User: How can a helical minibinder cover a site where hydrophobic side chains sit beside charged groups and exposed backbone? The target is a plasmid stabilization system protein from Methylobacteriaceae.

Target sequence: MKLEISRRAARRLHEIADYIHRENPSAALHVQRTIRAAFALLATYPDAGRVVRPKLRRFVVPRLPYLIYYTVDETIDAVIIVTIRHAAQRRQN

Starting binder: SEKERRARRYKAIIEEVKKTAKEIREAGITTPEAQLVLNDGSSLIALYKAYEHTVKAGEPTDFVNGFFEQAYKNYLEALRAFNN

Predicted starting complex, target first:
């Protein structure tokens, strides 16, 4: 499927990278690359994320404290990345 | 080898997932707990396809392994809730 990154998700990724970069520039690059690789995986395997609401899926990035929220829009054959949240920012379940 | 042990384990997990899904469907169980097991099972099957593709491409599977292991943890939690 095509990969669409929403303006909100793109901003969140930039904010995450900037936050980490102040402490460790090489770690910031690694995290950014890891998250982008997860996006590519979801575009190829859209069912990989858990359904958390109708038309909304959540994908946990392993060994990192980030959750990717995305939708699958079959009318345009695209996976749309909606946002990225830090695991501590989501409500405890 | 560790690669061969992992491949056997992942395949065994997927066979178990498919068997459980068949049992739920044949029993006609449609509770929210059953739907979560079926949904998390589908996630595992998708990640197993990613794993197989990575192996066939001759690429390291470390990245996909992490996703599969997290999805399996989710599936086991769903299965526990379904069995309770």
């Amino acid at each position: 499927m095509k990969l669409e990154i929403s303006r909100r998700a793109a901003r969140r990724l930039h904010e995450i990278a900037d936050y980490i970069h102040r402490e460790n520039p090489s770690a910031a690059l690694h995290v950014q690359r890891t998250i982008r690789a997860a996006f590519a995986l979801l575009a190829t395997y859209p069912d990989a994320g858990r359904v958390v609401r109708p038309k909304l899926r959540r994908f946990v990035v392993p060994r990192l404290p980030y959750l990717i929220y995305y939708t699958v829009d079959e009318t345009i054959d695209a996976v749309i990345i909606v946002t990225i949240r830090h695991a501590a920012q989501r409500r405890q379940n | 080898s560790e690669k061969e042990r992992r491949a056997r384990r992942y395949k065994a997990i997927i066979e178990e997932v498919k068997k459980t899904a068949k049992e739920i469907r044949e029993a006609g169980i449609t509770t929210p707990e059953a739907q979560l097991v079926l949904n998390d099972g589908s996630s595992l099957i998708a990640l197993y396809k990613a794993y197989e593709h990575t192996v066939k491409a001759g690429e390291p599977t470390d990245f996909v392994n992490g996703f599969f292991e997290q999805a399996y943890k989710n599936y086991l939690e769903a299965l526990r809730a379904f069995n309770n």

Advisor: It has to bury the greasy surface while leaving the polar groups with partners. This binder presents helices 2 and 3 to the site. All structures and binding effects here are computed estimates, untested by experiment. Each trial is compared with the parent sequence, the best design up to that point.

User: Binder L47, in helix 2, rests against target A48. Is L47V bad news for binding?

Advisor: Yes, the prediction is bad news. The variant has no reliable placement on the target. In this parent sequence, the shorter side chain may supply too little packing.

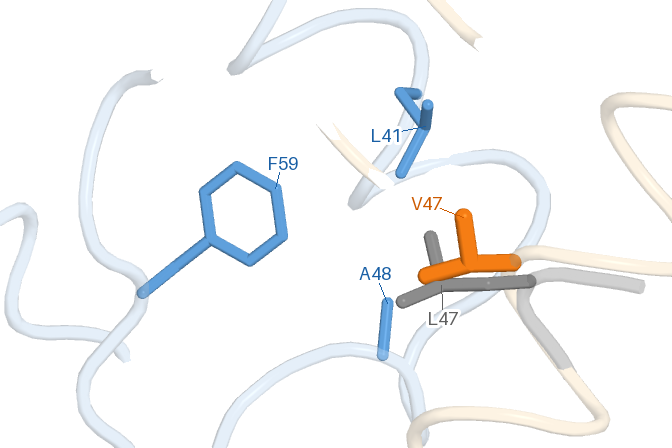
L47V near target L41, A48 and F59, with the old side chain gray, the new one orange and target residues blue. Dashes in these pictures mark polar contacts in a single prediction; the text follows the consensus of the predictions, so the two can differ.

User: Binder D40, in helix 2, forms a salt bridge with target R50. Does D40E improve binding?

Advisor: No, it is predicted to bind far worse, and no dependable complex emerges. Glutamate keeps the charge, so its extra length probably misplaces the carboxylate.

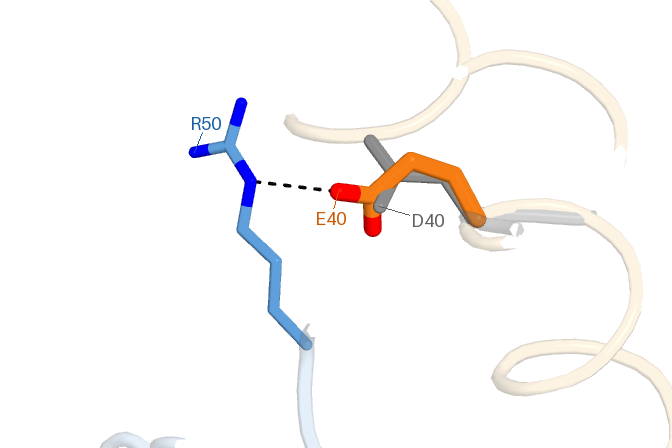
D40E beside target R50.

User: Binder H53, in helix 2, only grazes target Y45. Does H53R lose affinity?

Advisor: Yes, predicted affinity is lost, and the docking becomes uncertain. A long, charged arginine may suit the tyrosine's surroundings less than a compact ring does.

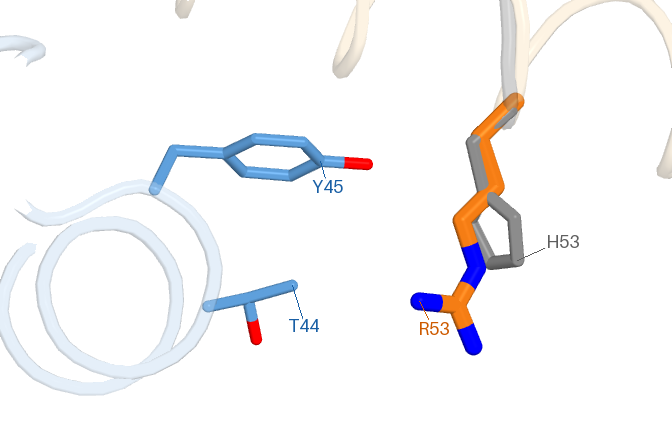
H53R with target T44 and Y45.

User: Binder S43, in helix 2, hydrogen-bonds to the backbone of target D47 and G49 and touches A48. Which way does affinity move with S43N?

Advisor: Downward, in the prediction, with no clear binding arrangement. The larger amide probably cannot fit where the hydroxyl meets this loop.

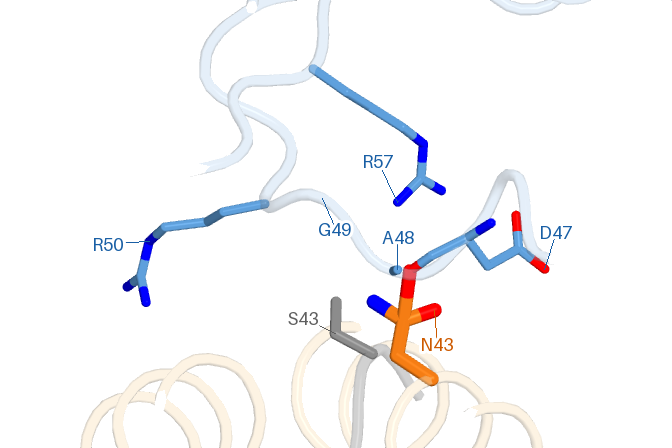
S43N with target D47, A48, G49, R50 and R57.

User: Binder K49, in helix 2, lies against target Y45. Any binding penalty from K49I?

Advisor: Yes, a predicted penalty, and the new contacts are uncertain. Lysine's flexible stem may lie along the aromatic ring more easily than branched isoleucine can.

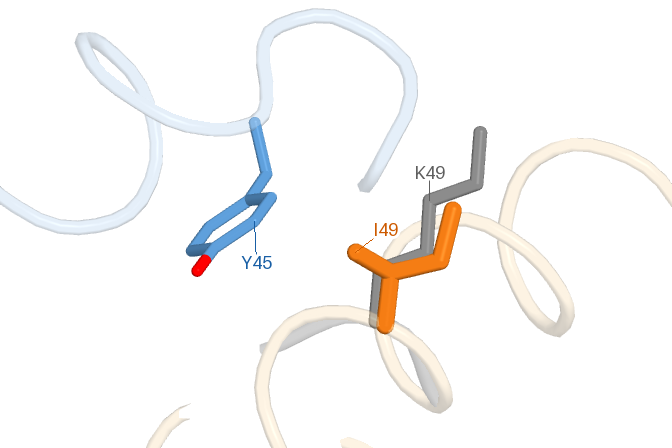
K49I beside target Y45.

User: Binder F67, in helix 3, contacts target A38, L41, F59 and P62. Is F67V bad for binding?

Advisor: No, it is predicted to help, and F67V enters the parent sequence. Valine keeps target F59 and P62, while binder F63 gains contact with P62. Less bulk may let the neighboring ring settle in.

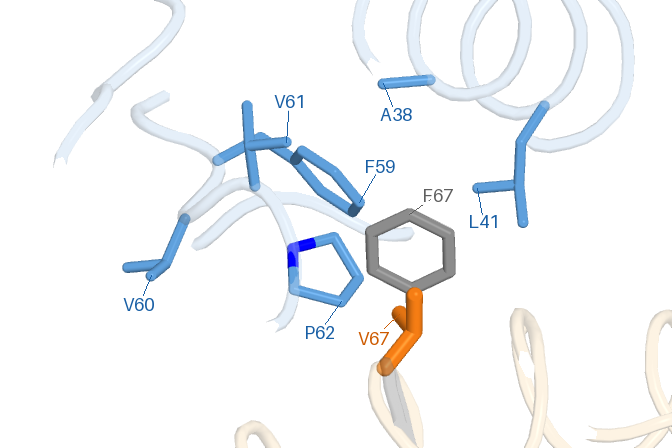
F67V with target A38, L41, F59, V60, V61 and P62.

User: Binder A46, in helix 2, sits against target D47. Does A46K make it bind better?

Advisor: No, modeled binding is far worse, with no trustworthy placement. Despite the nearby opposite charge, there is probably too little room for lysine.

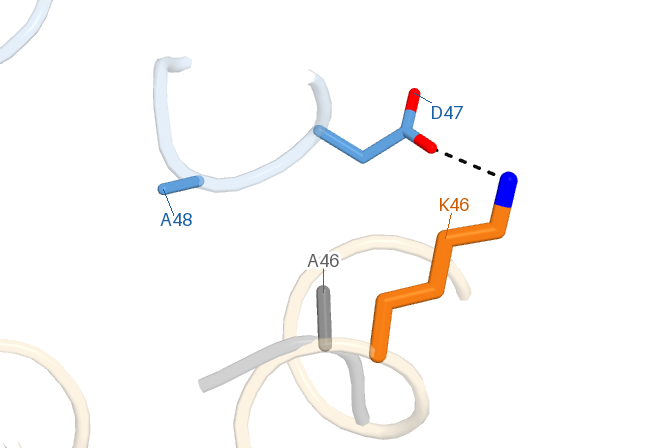
A46K with target D47 and A48.

User: Binder F63, in helix 3, covers target A37, A38, L41 and P62. Does the F63Y variant lose affinity?

Advisor: Yes, computed affinity falls. Tyrosine hydrogen-bonds to the backbone of target A38 and still touches A38, L41 and P62, but loses A37. The new bond may not repay the cost of stripping water from the hydroxyl.

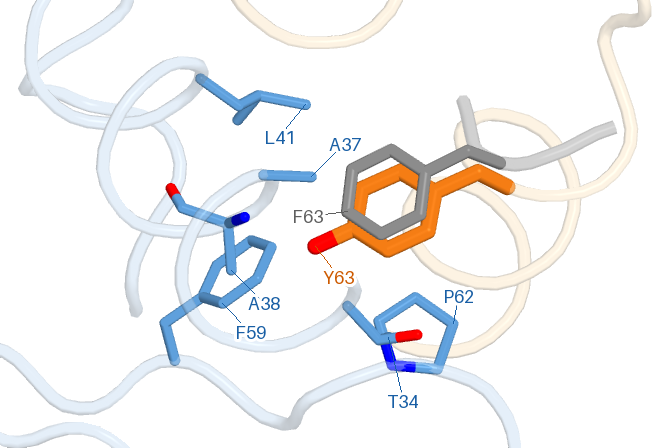
F63Y with target T34, A37, A38, L41, F59 and P62.

User: Binder S42, in helix 2, scarcely reaches target D47. Where does affinity go with S42K?

Advisor: Upward, by prediction, so S42K joins F67V in the parent sequence. Lysine also only brushes D47, so direct contacts do not explain the gain. Longer-range attraction or a steadier helix might.

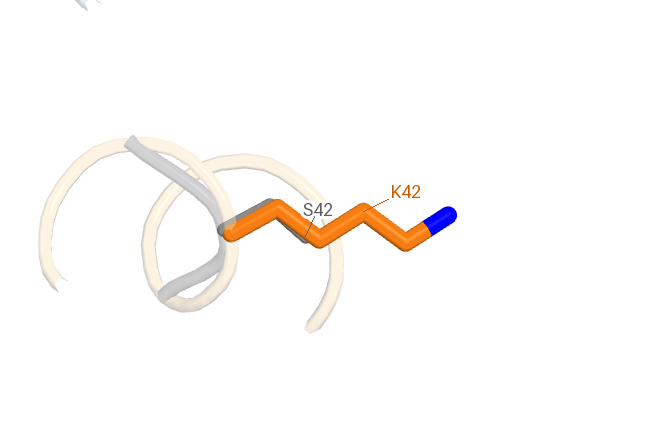
S42K, with no target residue close enough to be drawn.

User: Binder D40 now leans on target R50 as well as pairing with its charge. Any penalty from D40Q?

Advisor: Yes, a large predicted penalty, with no settled complex. Glutamine is neutral and longer. Together with D40E, this suggests that both charge and reach matter.

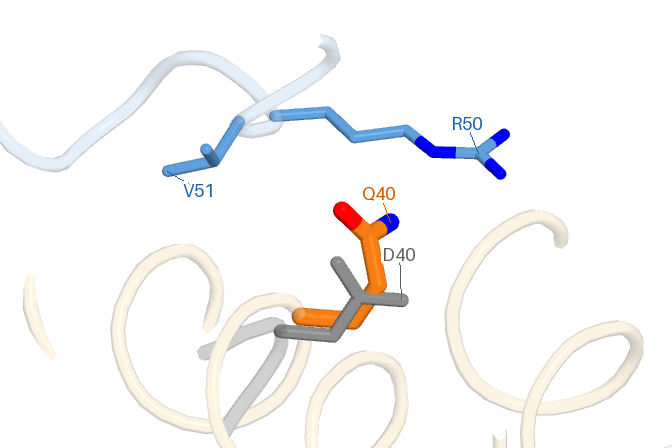
D40Q with target R50 and V51.

User: Binder F63 now touches target T34 along with A37, A38, L41 and P62. Is F63Y bad news in this parent sequence?

Advisor: Yes, predicted binding again weakens. Tyrosine makes the same backbone bond to target A38, this time keeping A37 but losing T34. This mostly nonpolar patch seems to prefer a ring without the hydroxyl.

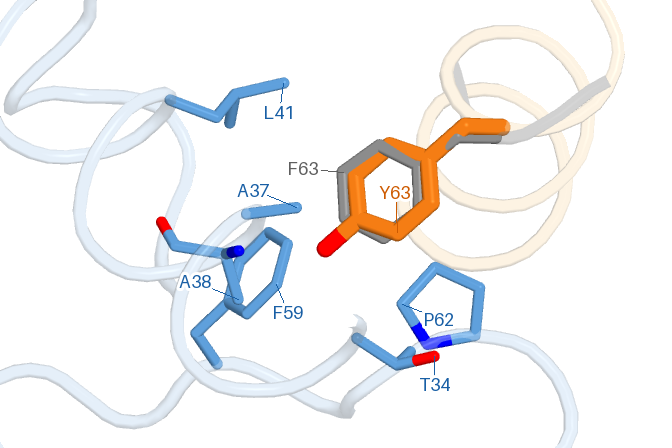
F63Y among target T34, A37, A38, L41, F59 and P62.

User: Binder H53 now hydrogen-bonds to target Y45. Does H53I strengthen binding?

Advisor: No, it is expected to bind far worse. Isoleucine hardly meets Y45, and its side chain cannot hydrogen-bond, which likely accounts for the drop.

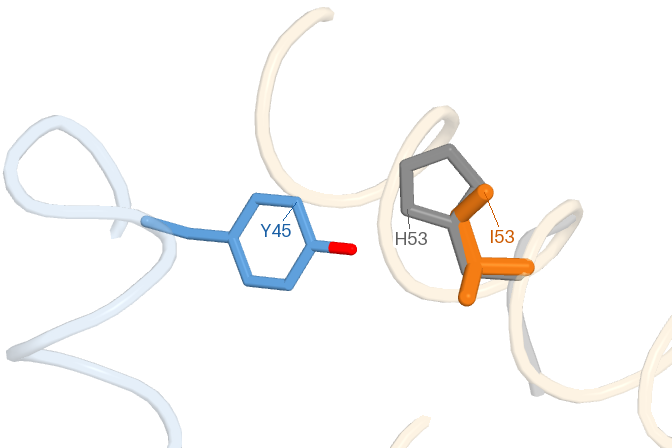
H53I beside target Y45.

User: Binder S43 still bonds to the backbone of target D47 and G49 and lies against A48. Does S43R cost affinity?

Advisor: Yes, the predicted loss is large, and the binder finds no convincing position. Arginine is probably much too bulky for so close an approach to the loop.

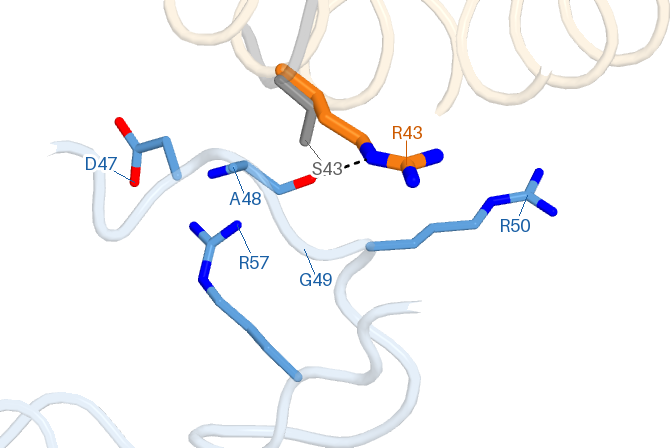
S43R with target D47, A48, G49, R50 and R57.

User: Binder L47 still contacts target A48. Which way does affinity move with L47V, now on top of F67V+S42K?

Advisor: Sharply upward, in the prediction, and the replacement is carried forward. Valine keeps the A48 contact, so the contacts alone do not explain it. Since the same replacement hurts the starting design, F67V+S42K may seat the binder in a way that suits a smaller residue, though neither can be singled out.

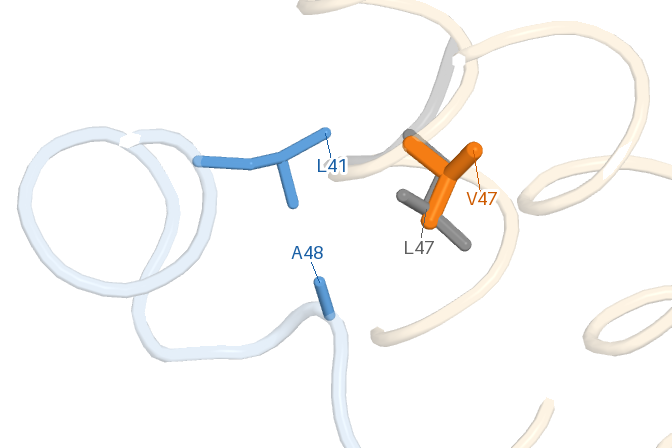
L47V with target L41 and A48.

User: Binder V47 now sits against target A48. Any binding penalty from V47W?

Advisor: Yes, a heavy one is predicted, with no reliable docking. The large indole probably holds helix 2 away from the target.

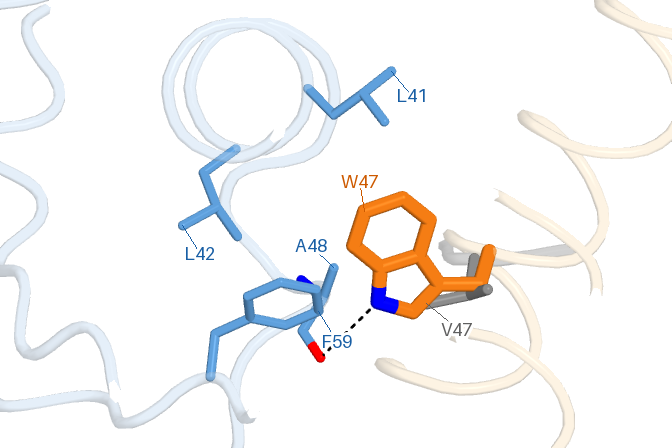
V47W with target L41, L42, A48 and F59.

User: Binder S43 retains its bonds to the backbone of target D47 and G49, and its contact with A48. Is S43D bad for binding?

Advisor: Yes, very bad by prediction, and the bound arrangement is unresolved. Aspartate cannot donate a hydrogen bond as the hydroxyl can, and target D47 may repel it. Like asparagine and arginine, it is also larger than serine.

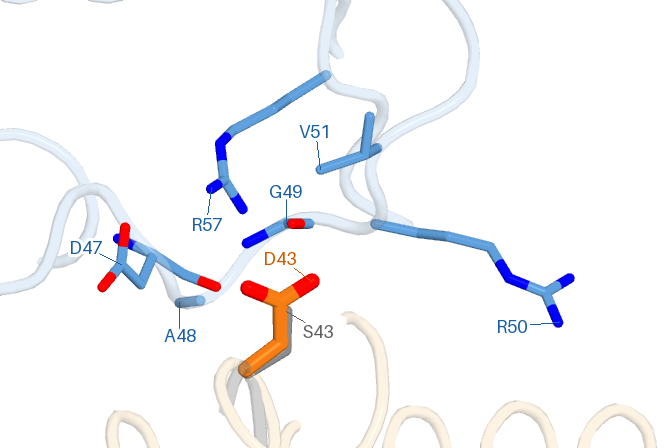
S43D laid onto the earlier design's pose, with target D47, A48, G49, R50, V51 and R57.

User: Binder V67 contacts target F59 and P62. Does V67L give better binding?

Advisor: No, computed binding is far worse. Leucine keeps both and adds target L41, but binder S43 loses its packing with A48, and binder F63 loses T34 and A37. As with phenylalanine here, extra bulk may push other parts of the interface out of place.

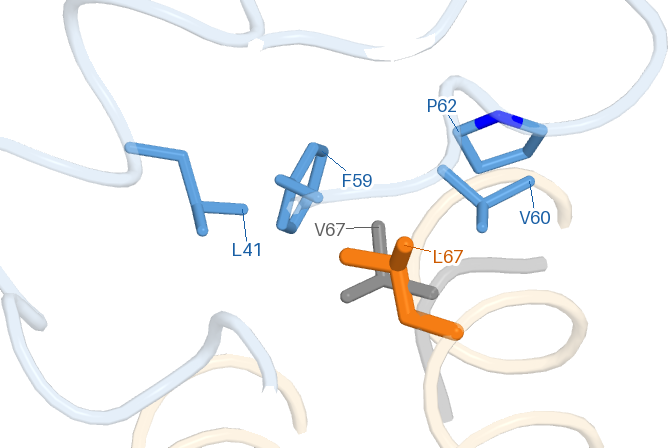
V67L with target L41, F59, V60 and P62.

User: Which design is best overall?

Advisor: The one carrying S42K+L47V+F67V. It is predicted to bind far better than the start, with a confidently modeled interface.

Final sequence: SEKERRARRYKAIIEEVKKTAKEIREAGITTPEAQLVLNDGKSLIAVYKAYEHTVKAGEPTDFVNGVFEQAYKNYLEALRAFNN

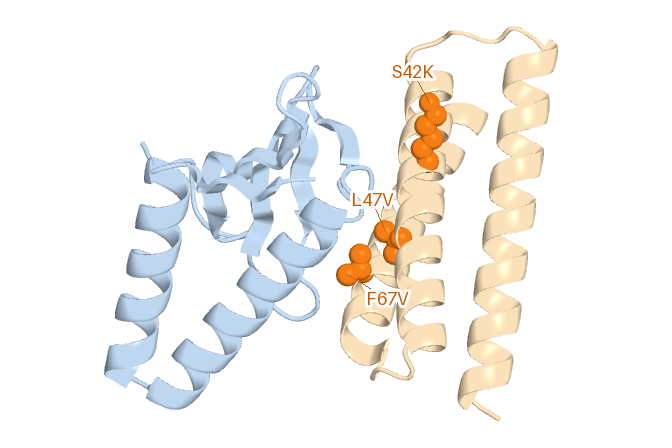
The whole final complex, with the target pale blue, the binder pale orange and the side chains that differ from the start as orange spheres.

User: What does this target want from a binder?

Advisor: The predictions favor small side chains where helix 2 meets the target's D47 to G49 loop: serine at binder position 43 to bond with the backbone, alanine at 46 and, in this background, valine at 47. Target R50 calls for a short acid at binder position 40, and in the final model it also meets binder N74 and forms a salt bridge with binder E77. Target Y45 is flanked by binder K49, A50 and the hydrogen-bonding H53, while lysine is preferred to serine at the binder's peripheral position 42.

On helix 3, the predictions favor phenylalanine at 63 over the target's helical patch, with a compact valine at 67 against target F59 and P62. They argue against bulk at binder positions 43, 46, 47 and 67, a longer or neutral side chain at 40, a hydroxyl on the ring at 63, isoleucine at 49, and isoleucine or arginine at 53.